Designing a minibinder against TraD

The surface our binder covers on the bacterial conjugal transfer protein TraD is mainly one face of a helix, charged at one end and greasy toward the other, with an arginine-rich tail beyond it. The binder is a 94-residue protein with three helices.

Here is the target: MRTWQVERRKRTRHLIELGGLVVKAGIVDLTGDDRAMIYGALIWMADKLQSEDAERARDTWTKLGKMASEMERPADPNDRVRPQPDRA

And here is the starting design: SAFEEMMGFYLGPFTAFVRWALRKKPHASLKTKKRVVRKTRDVIEELALEDAKARGLSEEEVTRLVDATEEELMGEAVEADARTLAEEAAAAAQ

Predicted complex (target, then binder):
Amino acid sequence: MRTWQVERRKRTRHLIELGGLVVKAGIVDLTGDDRAMIYGALIWMADKLQSEDAERARDTWTKLGKMASEMERPADPNDRVRPQPDRA
Amino acid sequence: SAFEEMMGFYLGPFTAFVRWALRKKPHASLKTKKRVVRKTRDVIEELALEDAKARGLSEEEVTRLVDATEEELMGEAVEADARTLAEEAAAAAQ
Repeated sequence: MRTWQVERRKRTRHLIELGGLVVKAGIVDLTGDDRAMIYGALIWMADKLQSEDAERARDTWTKLGKMASEMERPADPNDRVRPQPDRA
Repeated sequence: SAFEEMMGFYLGPFTAFVRWALRKKPHASLKTKKRVVRKTRDVIEELALEDAKARGLSEEEVTRLVDATEEELMGEAVEADARTLAEEAAAAAQ
């Protein structure tokens, strides 16, 4: 695979990973996949990151996001989780 | 007031994250649900106390509000667990 093909695939994978965060947060389900609504909410988030609250927002959001990511890892072997059948 | 604004900034994400987690893992054990509430509480309190200290606001009042909110969210975790158990029992009876 050539270098420019590798870079294009990395970018595509990265964009998919970012979109996956929107799904994992439940936003797609909650908005009914309204892309205008999602974009508006992201613009509001960007404004917060340029405001007087930017540092507080970064610290709080990063810590909560890390906790959310930890919840998606395999469960602790000492912790019981009731199984639920998957649907295709 | 400055105190009310500060606490609103931190208690909003506290409740939002816990409620998201309870929806995300409805079949987790009650112990796991409570642990999520407790861990989130610890993160939020640390951030709010640092902010209160920097602003000269009451750290004791921060802890009281965080504890009251934690107690409320613990109740939500118990209710979510009971709802899931009831649904599982109803499904098993069919």

Every structure and outcome here is computed, so each statement about binding is a prediction, not a measurement. Each variant edits the parent sequence, meaning the best binder so far.

1. Once F9Y+K33F+T40S is in the sequence, predicted affinity is lower. The binder's Y9 adds hydrogen bonds to target K48 and D53, but gives up the packing F9 had with target A57, and binder E5 loses its salt bridge to target R56. The new bonds may not repay those losses, though any of the edits could be responsible. We keep the parent sequence.

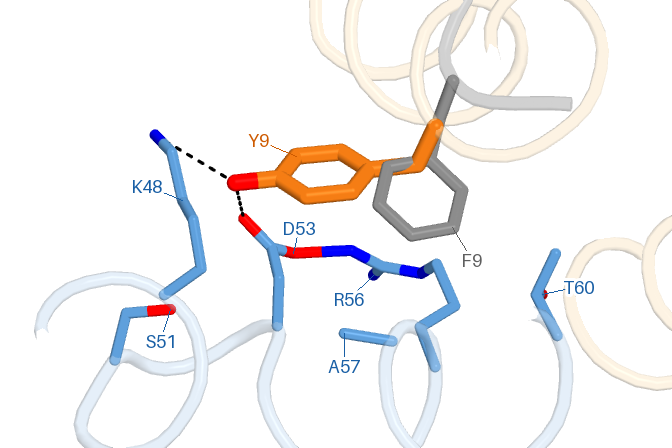
F9Y is shown near target K48, D53, R56 and A57, with the old side chain gray, the new one orange and target residues blue. Dashes in these pictures mark polar contacts in a single prediction; some don't hold up in repeat predictions, and the text doesn't count them.

2. Once H27Y+R35H is introduced, the modelled interaction persists about unaltered, and neither edit is kept. Both new side chains are out of steady contact, so the salt bridge from binder R35 to target D79 disappears. That link to the tail seems to be worth little.

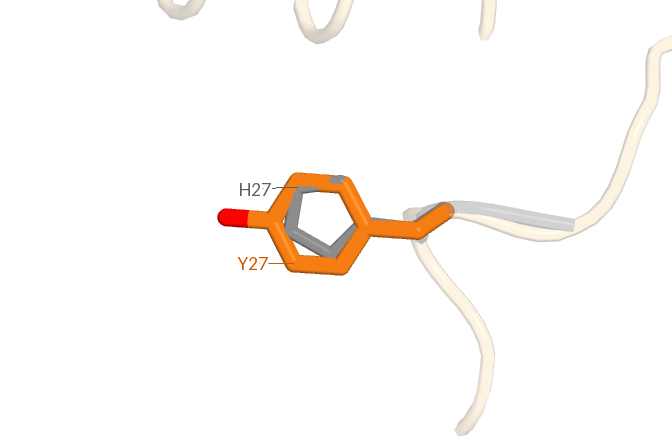
H27Y is shown with the old binder laid onto the new pose and no target residue near enough to draw.

3. The binder is altered by K25L+H27Q, and its predicted grip stays much as it was. Leucine still rests against target M71 but cannot make lysine's hydrogen bond to that residue's backbone. Binder Q27 gains a backbone-to-backbone hydrogen bond with target R82, with no evident net benefit. The parent sequence stands.

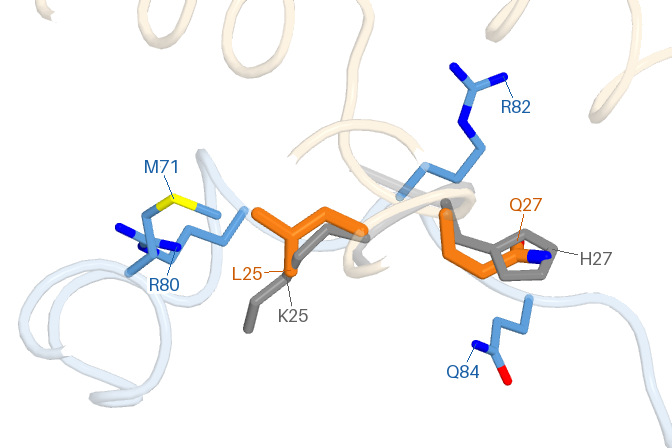
H27Q and K25L are shown with target M71, R80, R82 and Q84.

4. A2P+E5R, compared with the parent sequence, is predicted to roughly preserve affinity and is set aside. Binder position 2 has no lasting contact either way. Replacing binder E5 removes both an attraction to target R56 and a repulsion from target D53, which may cancel.

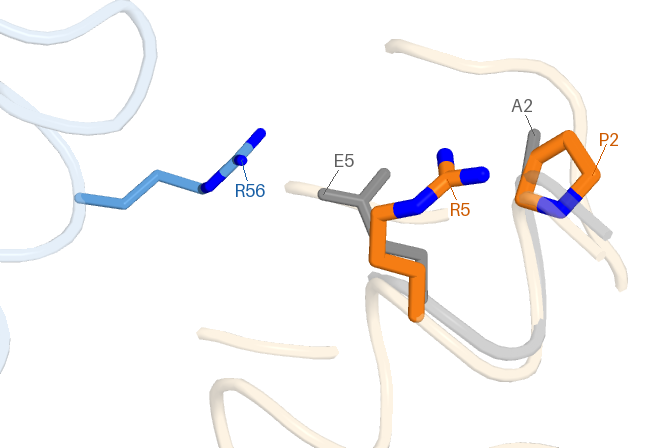
E5R and A2P are shown with target R56.

5. With K25H+P26Y in the sequence, expected affinity is about unchanged, so the parent sequence stays. Histidine keeps the packing against target M71 without the backbone hydrogen bond, and binder V36 now meets that methionine too. The tyrosine finds no steady partner.

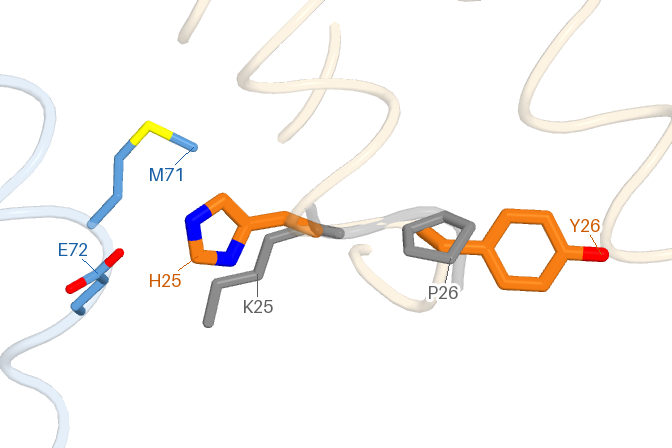
K25H and P26Y are shown with target M71 and E72.

6. Once F9H+T40I is introduced, the predicted interaction weakens sharply, and we drop the variant. Binder F9 lies against target D53, R56 and A57 in the parent sequence, while binder T40 grazes target L64 and M67. A more polar ring or a bulkier neighbour might disturb that fit, but the variant cannot be placed reliably, so its contacts offer no explanation.

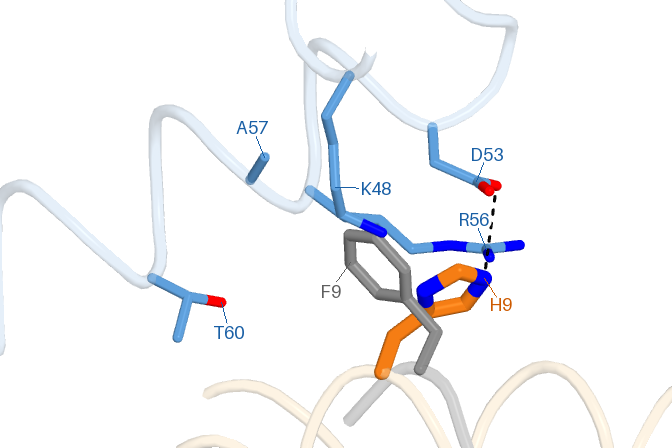
F9H is shown with target K48, D53, R56, A57 and T60.

7. The binder is altered by F17V+D51Q, and its modelled grip is greatly loosened. No dependable arrangement emerges, so we infer from the parent sequence, which we retain. Valine is probably too short to replace a ring spanning target L64, M67 and A68, and neutral glutamine cannot keep the salt bridge to target R56.

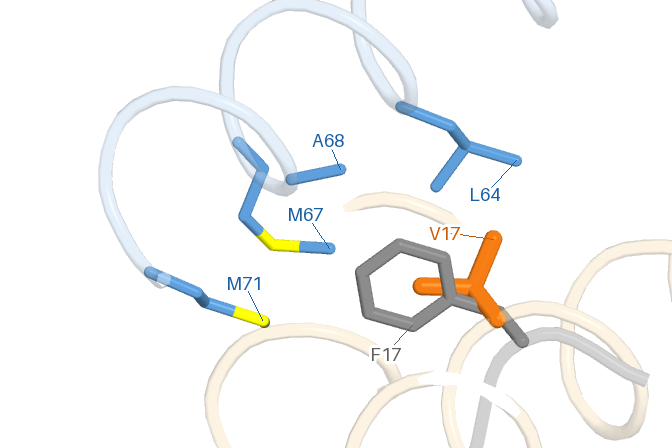
F17V is shown with target L64, M67, A68 and M71.

8. Y10Q+H27E+L85D is predicted to reduce affinity relative to the parent sequence and is discarded. Binder D85 trades leucine's packing on target R82 for salt bridges to target R82 and R87, while binder E5 loses its bridge to target R56. Exposed charge pairs compete with water, which may be why the new ones bring no net gain.

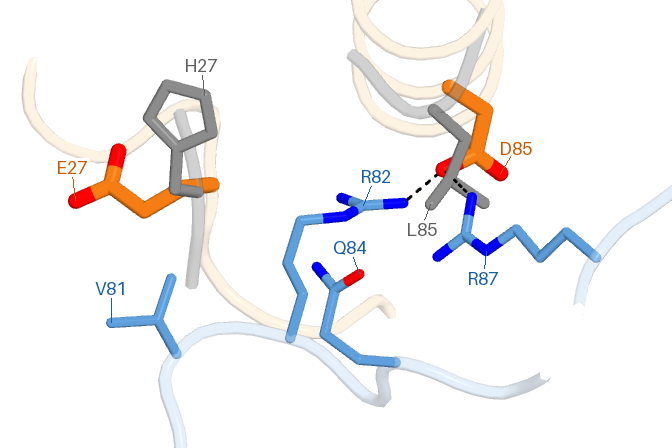
H27E and L85D are shown with target V81, R82, Q84 and R87.

9. Once L47R+E88D is in the sequence, computed affinity is far lower, and the parent sequence remains. There, binder L47 sits against target T60 and K63, and binder E88 pairs with target R82. Arginine would bring positive charge beside that lysine, and aspartate has less reach than glutamate. Both are conjectures, because the new complex is too uncertain to read.

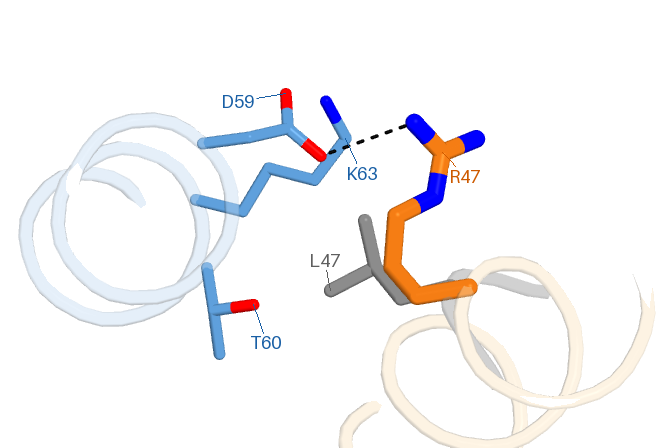
L47R is shown with target D59, T60 and K63.

10. Once K25H+R55K is introduced, the modelled interaction strengthens, and this becomes the parent sequence. Binder H25 and V36 meet target M71, as in variant 5, and binder K55 still faces the like charge of target R56. Binder M6 and Y10 now press against that arginine, while binder E5 disengages. Since K25H brought no gain alongside P26Y, R55K may matter, but neither edit is tested alone.

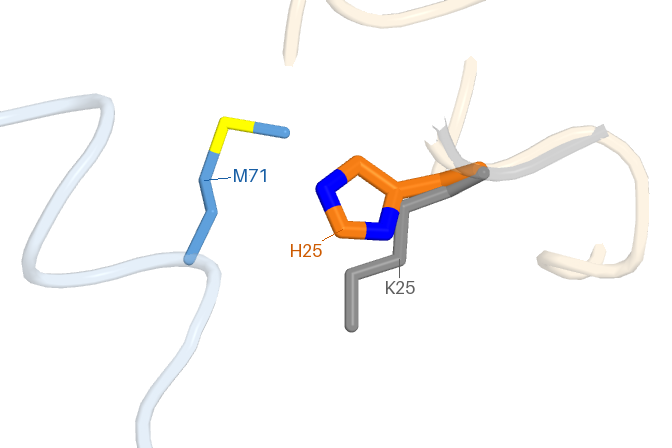
K25H is shown with target M71, the old binder laid onto the new pose.

11. The binder is altered by H25F+V43M, and its predicted grip loosens, so neither edit is kept. Both side chains hold their old partners and reach further, binder F25 to target E72 and binder M43 to target L64. Yet binder M6 leaves target R56. Extra bulk here may shift how the binder sits elsewhere.

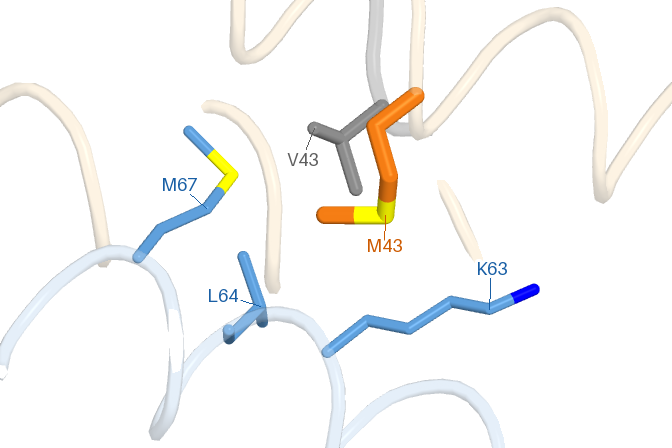
V43M is shown with target K63, L64 and M67.

12. M6Q+Y10Q+V43S is predicted to reduce affinity greatly, and the parent sequence stays. The glutamines give up the packing around target R56, and serine only brushes target K63 and M67, where valine sat snugly. Binder F9 and W20 also lose contacts. Stripping nonpolar surface from both patches is the likely cost.

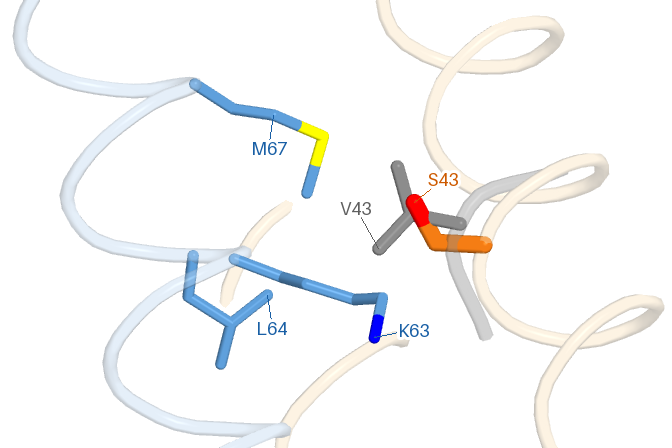
V43S is shown with target K63, L64 and M67.

13. With M6Q+F17W+D51P in the sequence, expected affinity is lower, and we drop the variant. Tryptophan covers the same patch as phenylalanine and hydrogen-bonds to the backbone of target L64, while glutamine swaps packing for a hydrogen bond to target R56. Proline, however, removes the salt bridge to that arginine and may distort the binder's second helix.

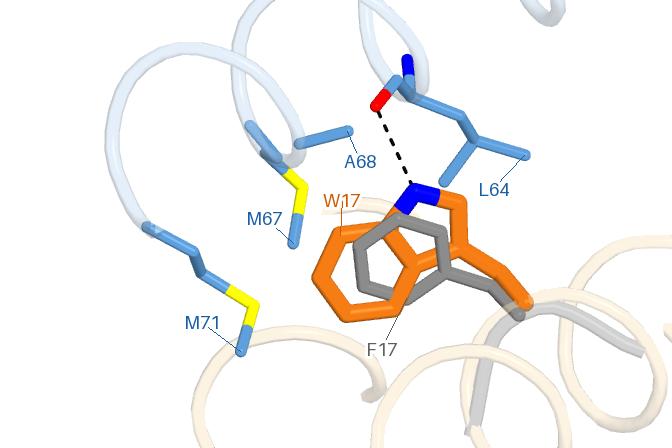
F17W is shown with target L64, M67, A68 and M71, the old binder laid onto the new pose.

14. Once M6T+V36F+T40W is introduced, the computed interaction weakens, leaving the parent sequence in place. Binder W40 spreads over target L64, M67, A68 and M71, but binder F17 loses target M67 and binder P13 loses target T60. The large rings may crowd out the first helix, where T6 now scarcely reaches target R56.

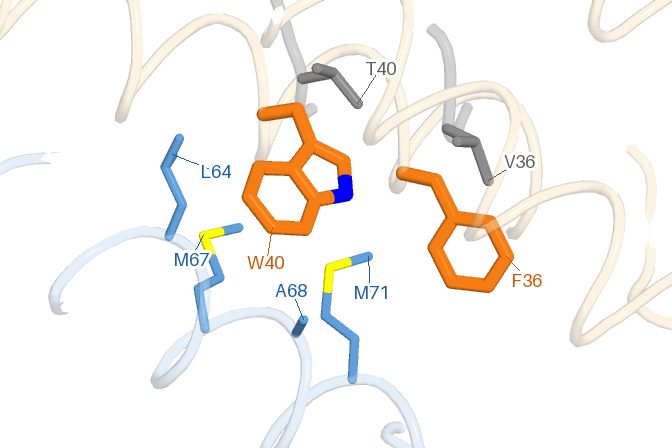
T40W and V36F are shown with target L64, M67, A68 and M71.

15. The binder is altered by P13N+A28V+E71A, and its predicted grip tightens, giving a new parent sequence. Asparagine keeps proline's contact with target T60, extends to target L64 and hydrogen-bonds to target W61. Removing proline may also ease the helix. Binder V28 merely skims target R87 and binder A71 has no steady contact, so P13N is the likeliest contributor, although it is not isolated.

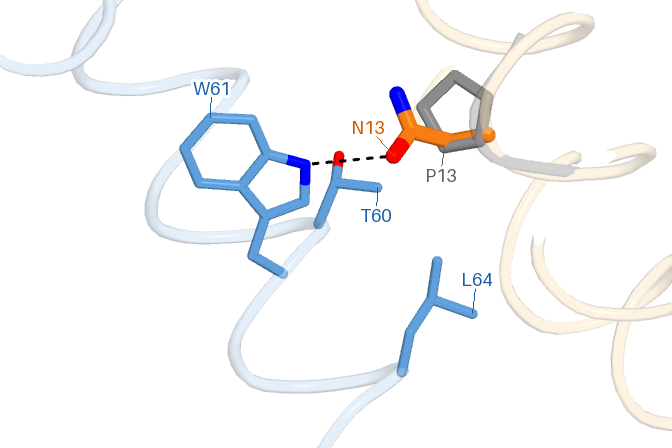
P13N is shown with target T60, W61 and L64.

16. N13W+K39Y, compared with the parent sequence, is predicted to reduce affinity and is not kept. Tryptophan lies against target T60, W61 and L64, but asparagine's hydrogen bond is gone. Tyrosine, like the lysine it replaces, hardly meets target M67. A compact polar residue may suit binder position 13 better than a large ring.

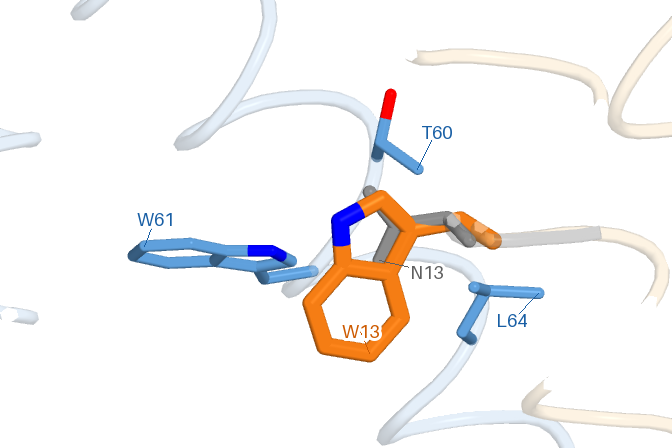
N13W is shown with target T60, W61 and L64.

The best design overall is variant 15, which carries P13N+K25H+A28V+R55K+E71A. It is predicted to bind far better than the start, and its interface is modelled with confidence.

Here is its sequence: SAFEEMMGFYLGNFTAFVRWALRKHPHVSLKTKKRVVRKTRDVIEELALEDAKAKGLSEEEVTRLVDATEAELMGEAVEADARTLAEEAAAAAQ

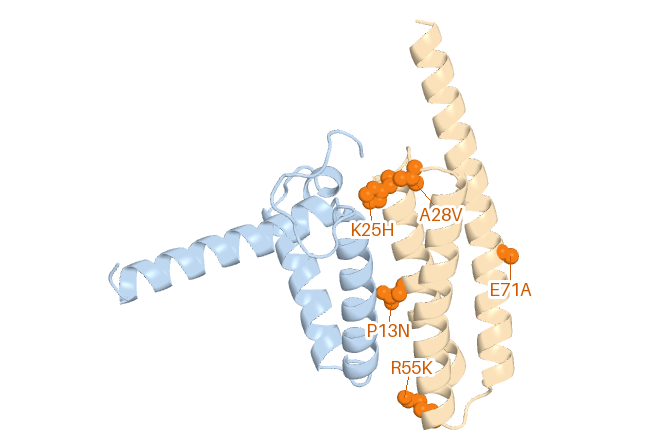
The whole final complex is shown with the target pale blue, the binder pale orange and side chains that differ from the start as orange spheres.

So what does TraD want from a binder? Because the edits come in groups, our answer for any one position is an inference. The predictions favor nonpolar cover along the target helix: binder F17 over target L64, M67, A68 and M71, with binder V43 and L47 along target T60, K63 and M67. Binder A21, H25 and V36 surround target M71, and binder W20, never edited, hydrogen-bonds to the backbone of target K24 and A25.

Toward the charged end, the predictions favor binder M6, F9 and Y10 packed around target R56, an acidic residue at binder position 51 to pair with it, and a small hydrogen-bonding side chain at binder position 13 facing target W61. They disfavor shrinking the nonpolar contacts or making them polar, placing positive charge beside target K63, and adding bulk at binder positions 13, 40 and 43. Extra contacts with the target's tail bring no evident predicted gain.